The binder covered a stretch of β-strands on the Veg family protein from Clostridia, along with the neighbouring loops and the edge of a helix. All structures here were computed, and every effect on binding was judged from a structure prediction model's assessment of the interface, not measured.

Target sequence: MFSKSDIENFKKKLELMVGKTIIFRYNYNKTKVKKDGVIYEGVIENISSNVIVLRKNINGNIGLIESYTFVDILSGDMEIIDIY

Starting design, a 94-residue minibinder: GLSLFEKYAEEIKRDFGPEGKEAYYALVNLRNRGKDVPEELVEKVFKLFVKVLKKKRKDLKEIVDELYDIYDKAKDAEELFEKLLDFFEKKLKQ

In silico complex, binder last:
């Protein structure tokens, strides 16, 4: 379990990255045997109280708004590969 | 037609505007978690979520924070949605 301090420190770091491109892997089905995670690309749109909010890119097009919890990132269920 | 997510997401945006932004983001996350959950359960949870927000408008932040605690504790998606159903039903009785 992650402390509130750990989550808050991580959130502060992410707030500096709003507007940047994020590359990440995500496995959104914890009940199945894990397979190779799908790699996504998006733009960080907002850092909210419990989630990072981003908009995925789909083949160069603006895609769906997505939200991921900070706990998902800290646990490794959402693996940040790069931010630029 | 609109998907289940779009129907309830539009309702939150329409009825709460900026005040409902955190609840909207929570619904976005729940869409991702619910992809393999039976549609009938997903719809019931989304419907009750919106009902709770409307009835407990002054407690929106608290409700969303409690919701995320449940998100983090559930072992899988089906358990999450069952726990949320129970949580929302209790909130509607308060």

The binder's second helix lay across the target's strands, while its fourth met target Asn50, Val51, Thr69 and Val71. Every swap was made in the binder, and each variant was built on and compared with the template, the best design up to that point.

The first variant changed aspartate 65 to asparagine in the fourth helix, where the aspartate hydrogen-bonded to target Asn50. Predicted affinity was about the same, and the template stayed. Asn65 only grazed that residue, suggesting that the bond contributed little.

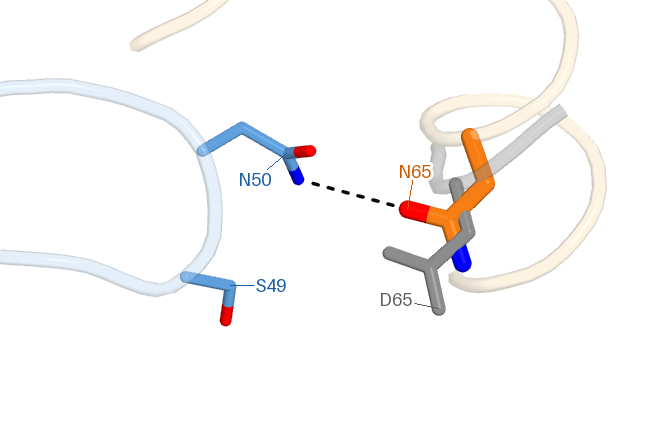
Aspartate 65 (gray) to asparagine (orange), with target Ser49 and Asn50 in blue. In every panel, a dashed line is a polar contact in that particular model; the text follows the consensus of the predictions, so the two can differ.

Valine 28 to proline altered a second-helix residue resting against target Ile65, Glu66 and Ser67. The variant ranked level with the template and was not kept. Pro28 retained the first two contacts, and new hydrogen bonds from binder Glu22 and Asn29 may have offset the lost packing.

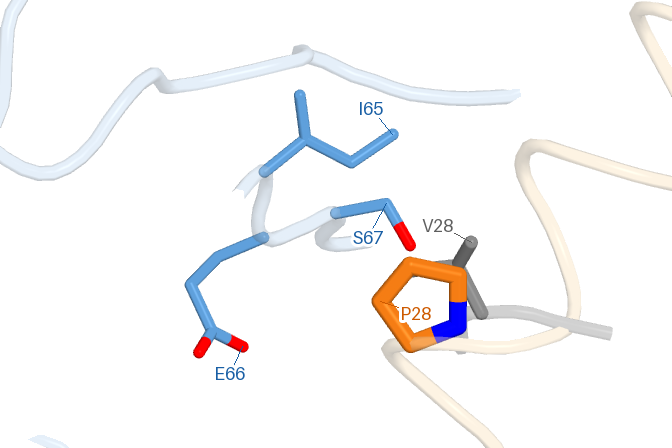
Valine 28 to proline, beside target Ile65, Glu66 and Ser67.

Tyrosine 25 to phenylalanine took the hydroxyl off a ring lying against target Ser48, Val51 and Val53; the tyrosine's backbone also hydrogen-bonded to target Ser67. The swap was expected to hurt. The binder could no longer be placed reliably, which implied a role for the hydroxyl that the contacts did not explain.

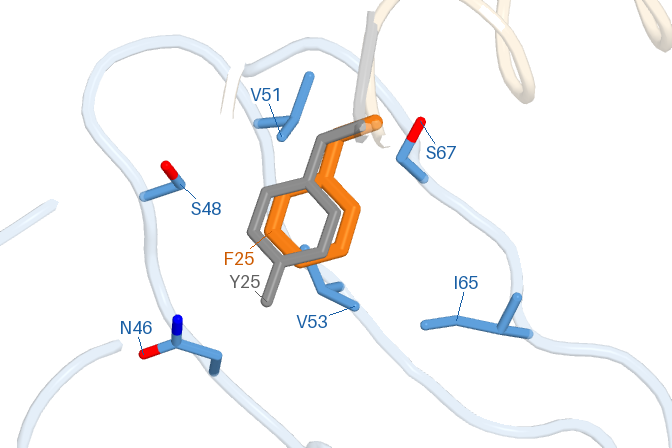
Tyrosine 25 to phenylalanine, overlaid on the template's pose near target Ser48, Val51 and Val53.

Glutamate 22 to tryptophan replaced a hydrogen-bonding partner of target Ser48 and Ser49. This variant scored below the template. No dependable binding mode emerged, perhaps because a bulky ring suited this small polar loop poorly.

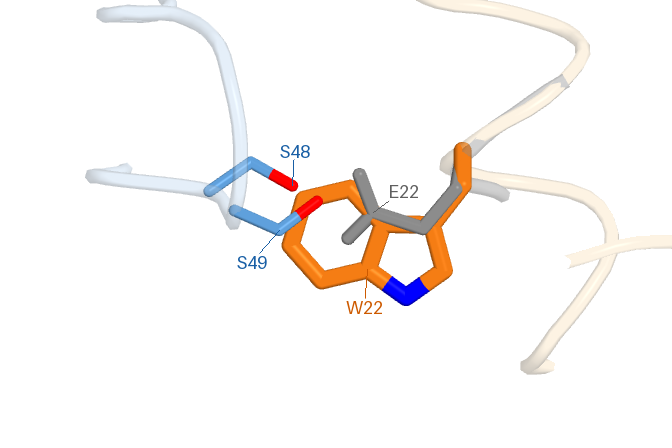
Glutamate 22 to tryptophan, overlaid on the template's pose beside target Ser48 and Ser49.

Asparagine 29 to alanine shortened a residue that hydrogen-bonded to target Ser67 through both side chain and backbone. Predicted affinity was higher, and the variant became the template. Ala29 only brushed that serine, while binder Arg33 and Ala77 replaced binder Lys35 against target Tyr28. A small side chain probably let the helix settle more comfortably on the strand.

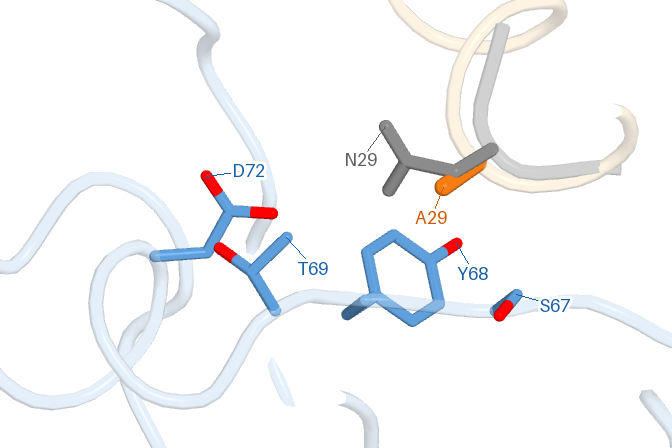
Asparagine 29 to alanine, near target Ser67, Tyr68, Thr69 and Asp72.

Tyrosine 25 to histidine was paired with aspartate 76 to glutamate. The tyrosine covered target Ser48, Val51 and Val53, and the loop aspartate skimmed target Tyr28 and Asn29. The pair ranked lower. His25 hydrogen-bonded to target Ser67 but packed only against target Val53, while Glu76 reached target Thr31. Reduced packing at position 25 was a plausible cause, though neither swap was tested alone.

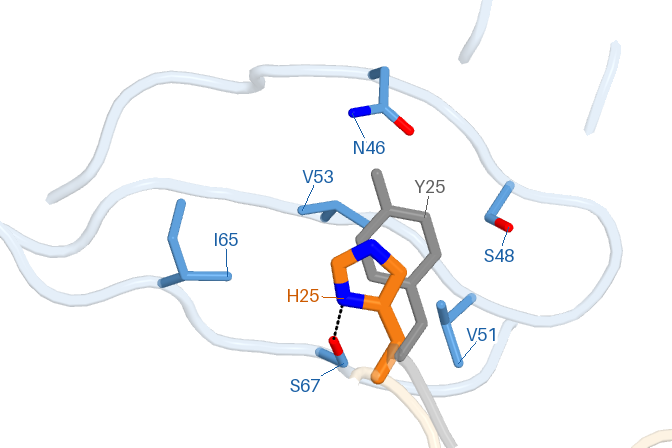
Tyrosine 25 to histidine, among target Ser48, Val51, Val53 and Ser67.

Glutamate 22 to arginine came with valine 28 to leucine, at positions touching target Ser48 and Glu66, respectively. Predicted affinity was far lower. The binder had no trustworthy placement, and either the reversed charge or the added bulk could have been responsible.

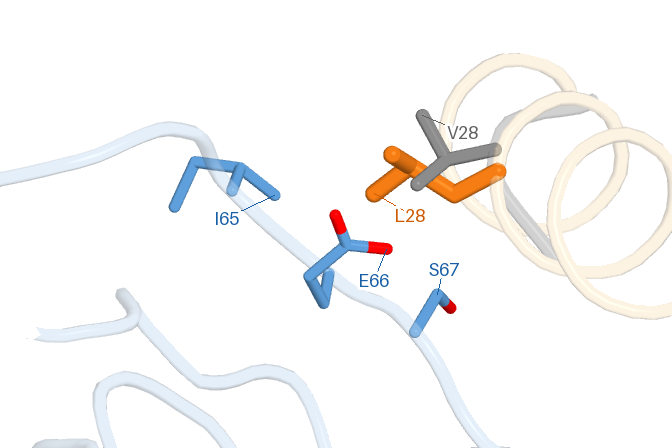
Valine 28 to leucine, overlaid on the template's pose by target Ile65, Glu66 and Ser67.

Leucine 60 to methionine changed a fourth-helix residue with no lasting target contact. The ranking hardly moved, and the template was retained. Met60 also stayed clear of the target, which likely explained the indifference.

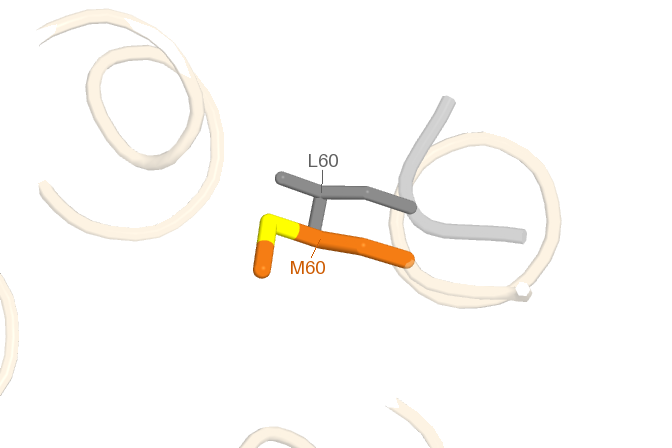
Leucine 60 to methionine, with no target residue near enough to draw.

Alanine 29 to lysine lengthened the side chain that lightly touched target Ser67. The swap was expected to reduce affinity sharply. The complex became uncertain, consistent with there being little room for a long, charged residue against the strand.

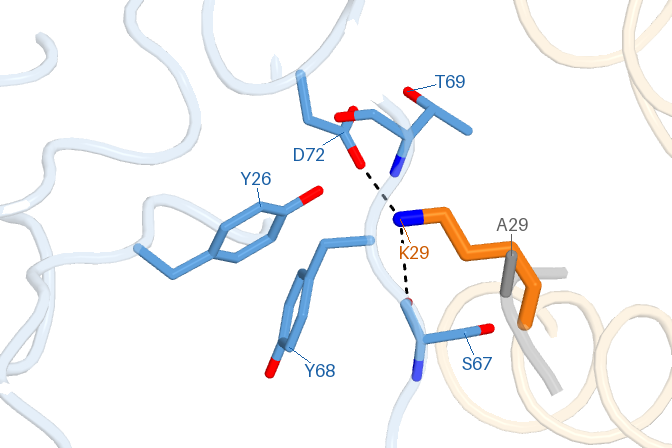
Alanine 29 to lysine, near target Tyr26, Ser67, Tyr68 and Asp72.

Tyrosine 25 to leucine and tyrosine 68 to lysine replaced two rings that shared target Val51, the latter also lying against target Asn50 and Thr69. The variant scored far below the template. No convincing arrangement was found, possibly because this valine had lost its aromatic cover from both helices.

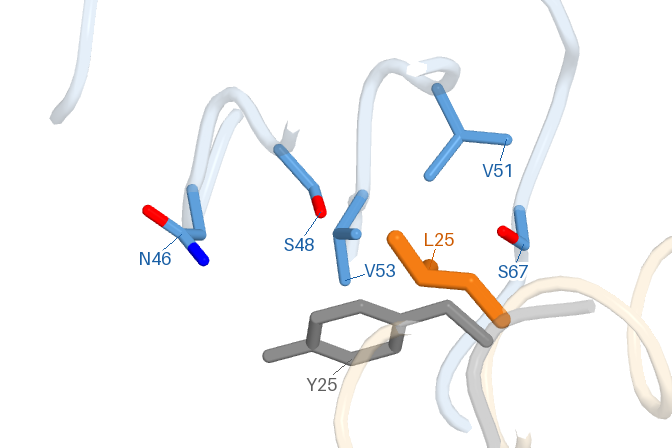
Tyrosine 25 to leucine, overlaid on the template's pose near target Ser48, Val51 and Val53.

Tyrosine 68 to phenylalanine removed the hydroxyl from the ring on target Asn50, Val51 and Thr69. It ranked higher and joined Ala29 in the template. Phe68 kept the same partners, and binder Arg33, Asp65 and Tyr71 gained contacts with target Tyr26, Asn50 and Thr69, respectively. This patch seemed to prefer a purely nonpolar ring.

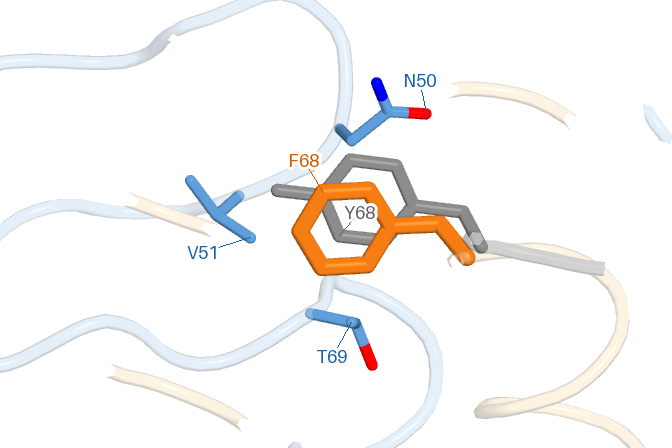
Tyrosine 68 to phenylalanine, against target Asn50, Val51 and Thr69.

Valine 28 to proline was tried on this template, where the valine touched target Glu66 and Ser67. Predicted affinity was essentially unchanged, so valine stayed. Pro28 met target Ile65 and Glu66, and binder Tyr24 and Tyr25 also reached that isoleucine, perhaps balancing proline's usual cost in a helix.

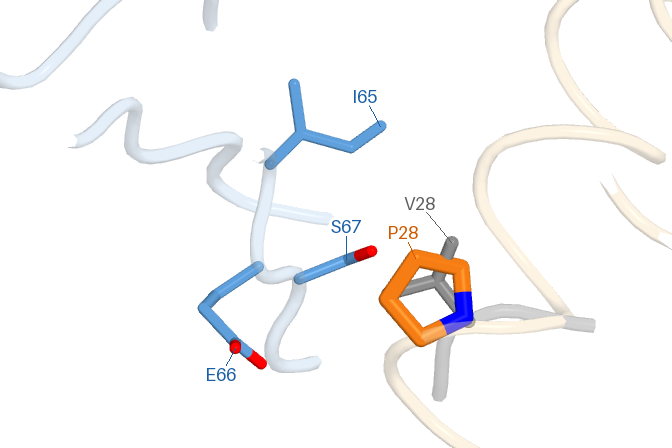
Valine 28 to proline, alongside target Ile65, Glu66 and Ser67.

Aspartate 72 to leucine replaced a residue that hydrogen-bonded to target Thr69, leaned on target Val71 and sat near the like charge of the target's own Asp72. The variant ranked lower. Leu72 packed against target Ile7 and Val71 but lost the threonine, whose hydrogen bond apparently mattered more than relief from charge repulsion.

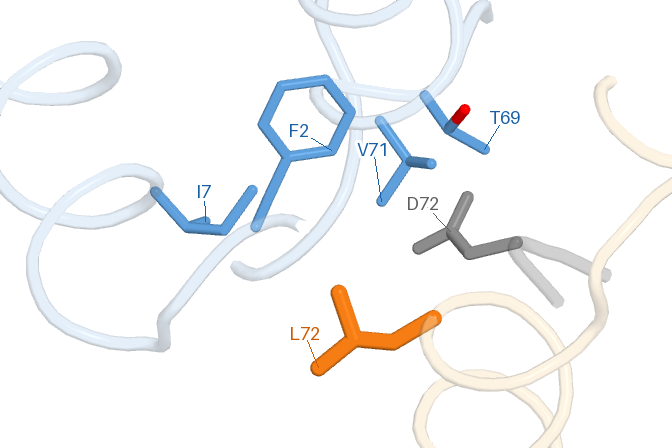
Aspartate 72 to leucine, near target Phe2, Ile7, Thr69 and Val71.

Tyrosine 25 to arginine and alanine 29 to glutamine changed two neighbours of target Ser67, the tyrosine also covering target Val51 and Val53. Together they were expected to hurt greatly. The binder's position was left unresolved; a charge over the valines and crowding at position 29 were both plausible causes.

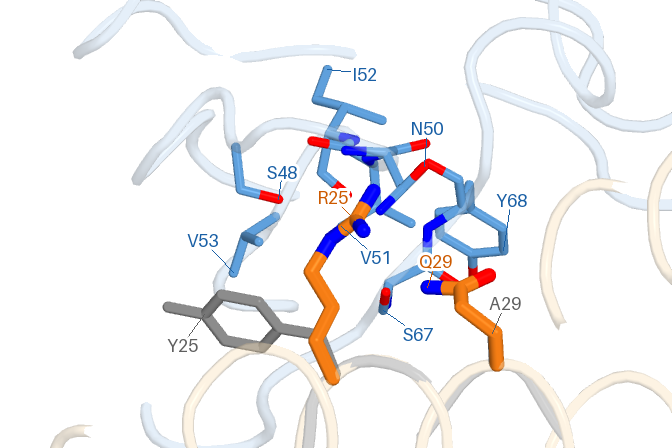
Tyrosine 25 to arginine and alanine 29 to glutamine, overlaid on the template's pose near target Val51, Val53 and Ser67.

Phenylalanine 68 to tyrosine was combined with tyrosine 71 to lysine. Both original rings touched target Thr69, and Tyr71 also hydrogen-bonded to target Asp72. Predicted affinity was much lower, and no reliable complex was modelled. Earlier designs had docked with tyrosine at 68, so suspicion fell on Lys71, although its effect was not isolated.

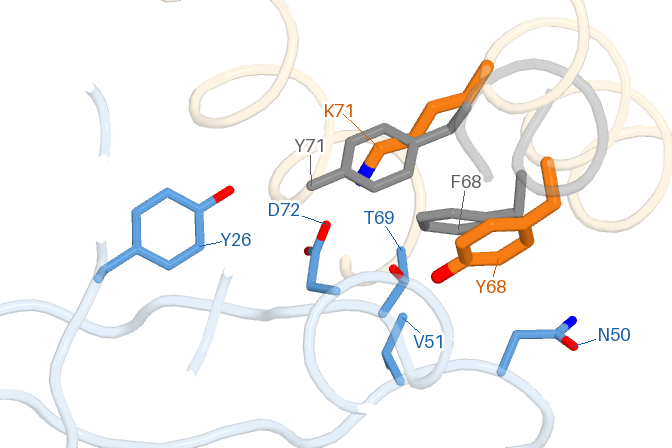
Phenylalanine 68 to tyrosine and tyrosine 71 to lysine, near target Val51, Thr69 and Asp72.

Asparagine 32 to tyrosine and lysine 35 to tryptophan altered two residues lying against target Tyr28; the asparagine also touched target Tyr26 and hydrogen-bonded to target Glu66. This variant scored below the template. Tyr32 met target Tyr26 and Glu66 without that bond, and Trp35 found no stable partner. The larger rings seemed to give up more than they added.

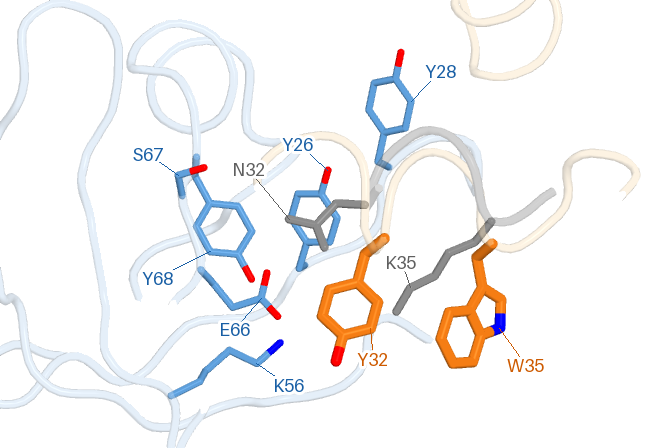
Asparagine 32 to tyrosine and lysine 35 to tryptophan, near target Tyr26, Tyr28 and Glu66.

Aspartate 76 to serine and alanine 77 to asparagine lay at the start of the fifth helix, where both old residues grazed target Asn29 and the aspartate also grazed target Lys30. The pair was expected to enhance affinity and entered the template. Ser76 made only glancing contacts, while binder Asn77 and Arg33 formed hydrogen bonds to the backbone of target Tyr28. Securing that loop probably helped, though the credit could not be divided between the swaps.

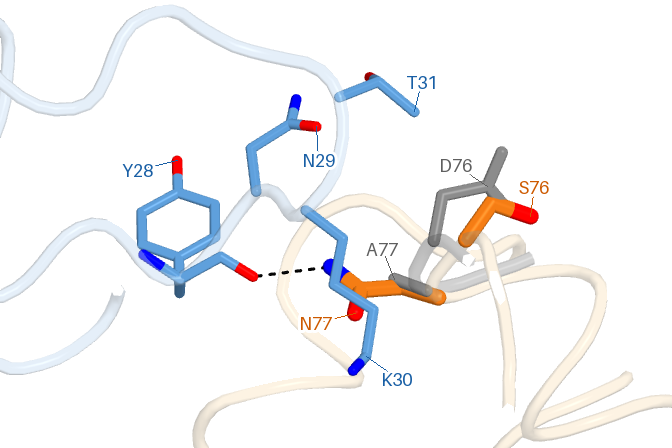
Aspartate 76 to serine and alanine 77 to asparagine, beside target Tyr28, Asn29, Lys30 and Thr31.

Aspartate 72 to glutamate added a methylene to the side chain that bonded to target Thr69 and touched target Val71. The variant ranked far lower. Glu72 kept only the valine contact. As with leucine, the threonine bond disappeared, suggesting that aspartate's short reach mattered and charge alone was not enough.

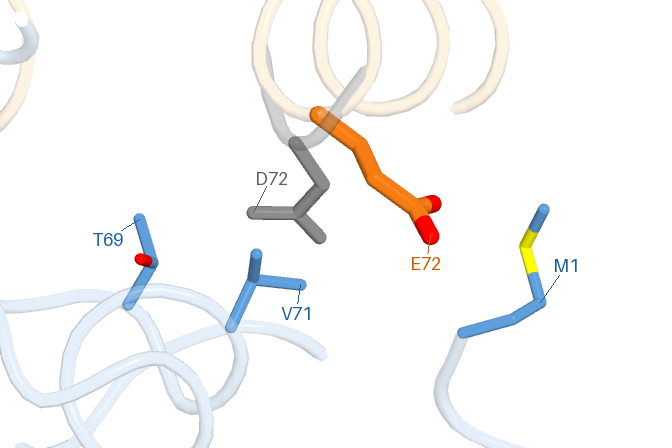
Aspartate 72 to glutamate, near target Met1, Thr69 and Val71.

The best design overall carried asparagine 29 to alanine, tyrosine 68 to phenylalanine, aspartate 76 to serine and alanine 77 to asparagine. It ranked far higher than the starting design, and its interface was predicted with confidence.

Final sequence: GLSLFEKYAEEIKRDFGPEGKEAYYALVALRNRGKDVPEELVEKVFKLFVKVLKKKRKDLKEIVDELFDIYDKAKSNEELFEKLLDFFEKKLKQ

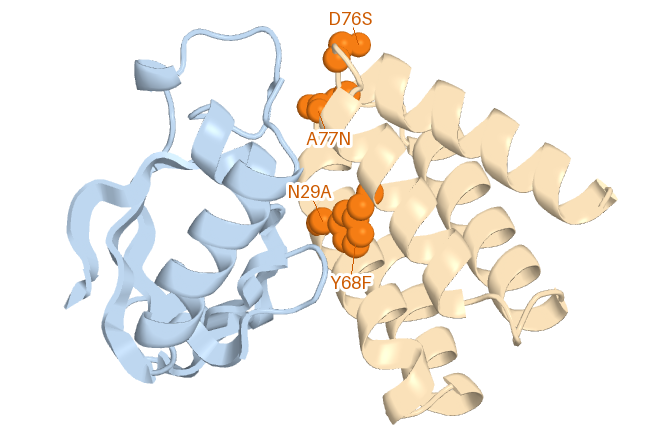
The final complex, with the target pale blue, the binder pale orange and the side chains that differ from the start as orange spheres.

Against this target, the predictions favored aromatic cover for target Val51, Val53 and Thr69, supplied by binder Tyr25, Phe68 and probably Tyr71. They favored a small residue, alanine, at binder position 29 opposite target Ser67, and aspartate at binder position 72 to bond with target Thr69. Around this core they preferred polar partners: binder Glu22 for target Ser48 and, on the evidence of paired swaps, binder Asn32 for target Glu66 and binder Ser76 with Asn77 for the target's Tyr28 loop.

Proline at binder position 28, methionine at 60 and asparagine at 65 made little predicted difference. The predictions argued against replacing binder Tyr25, even with phenylalanine, and against long side chains at 29, tryptophan at 22, leucine or glutamate at 72, and large rings at 32 and 35 together.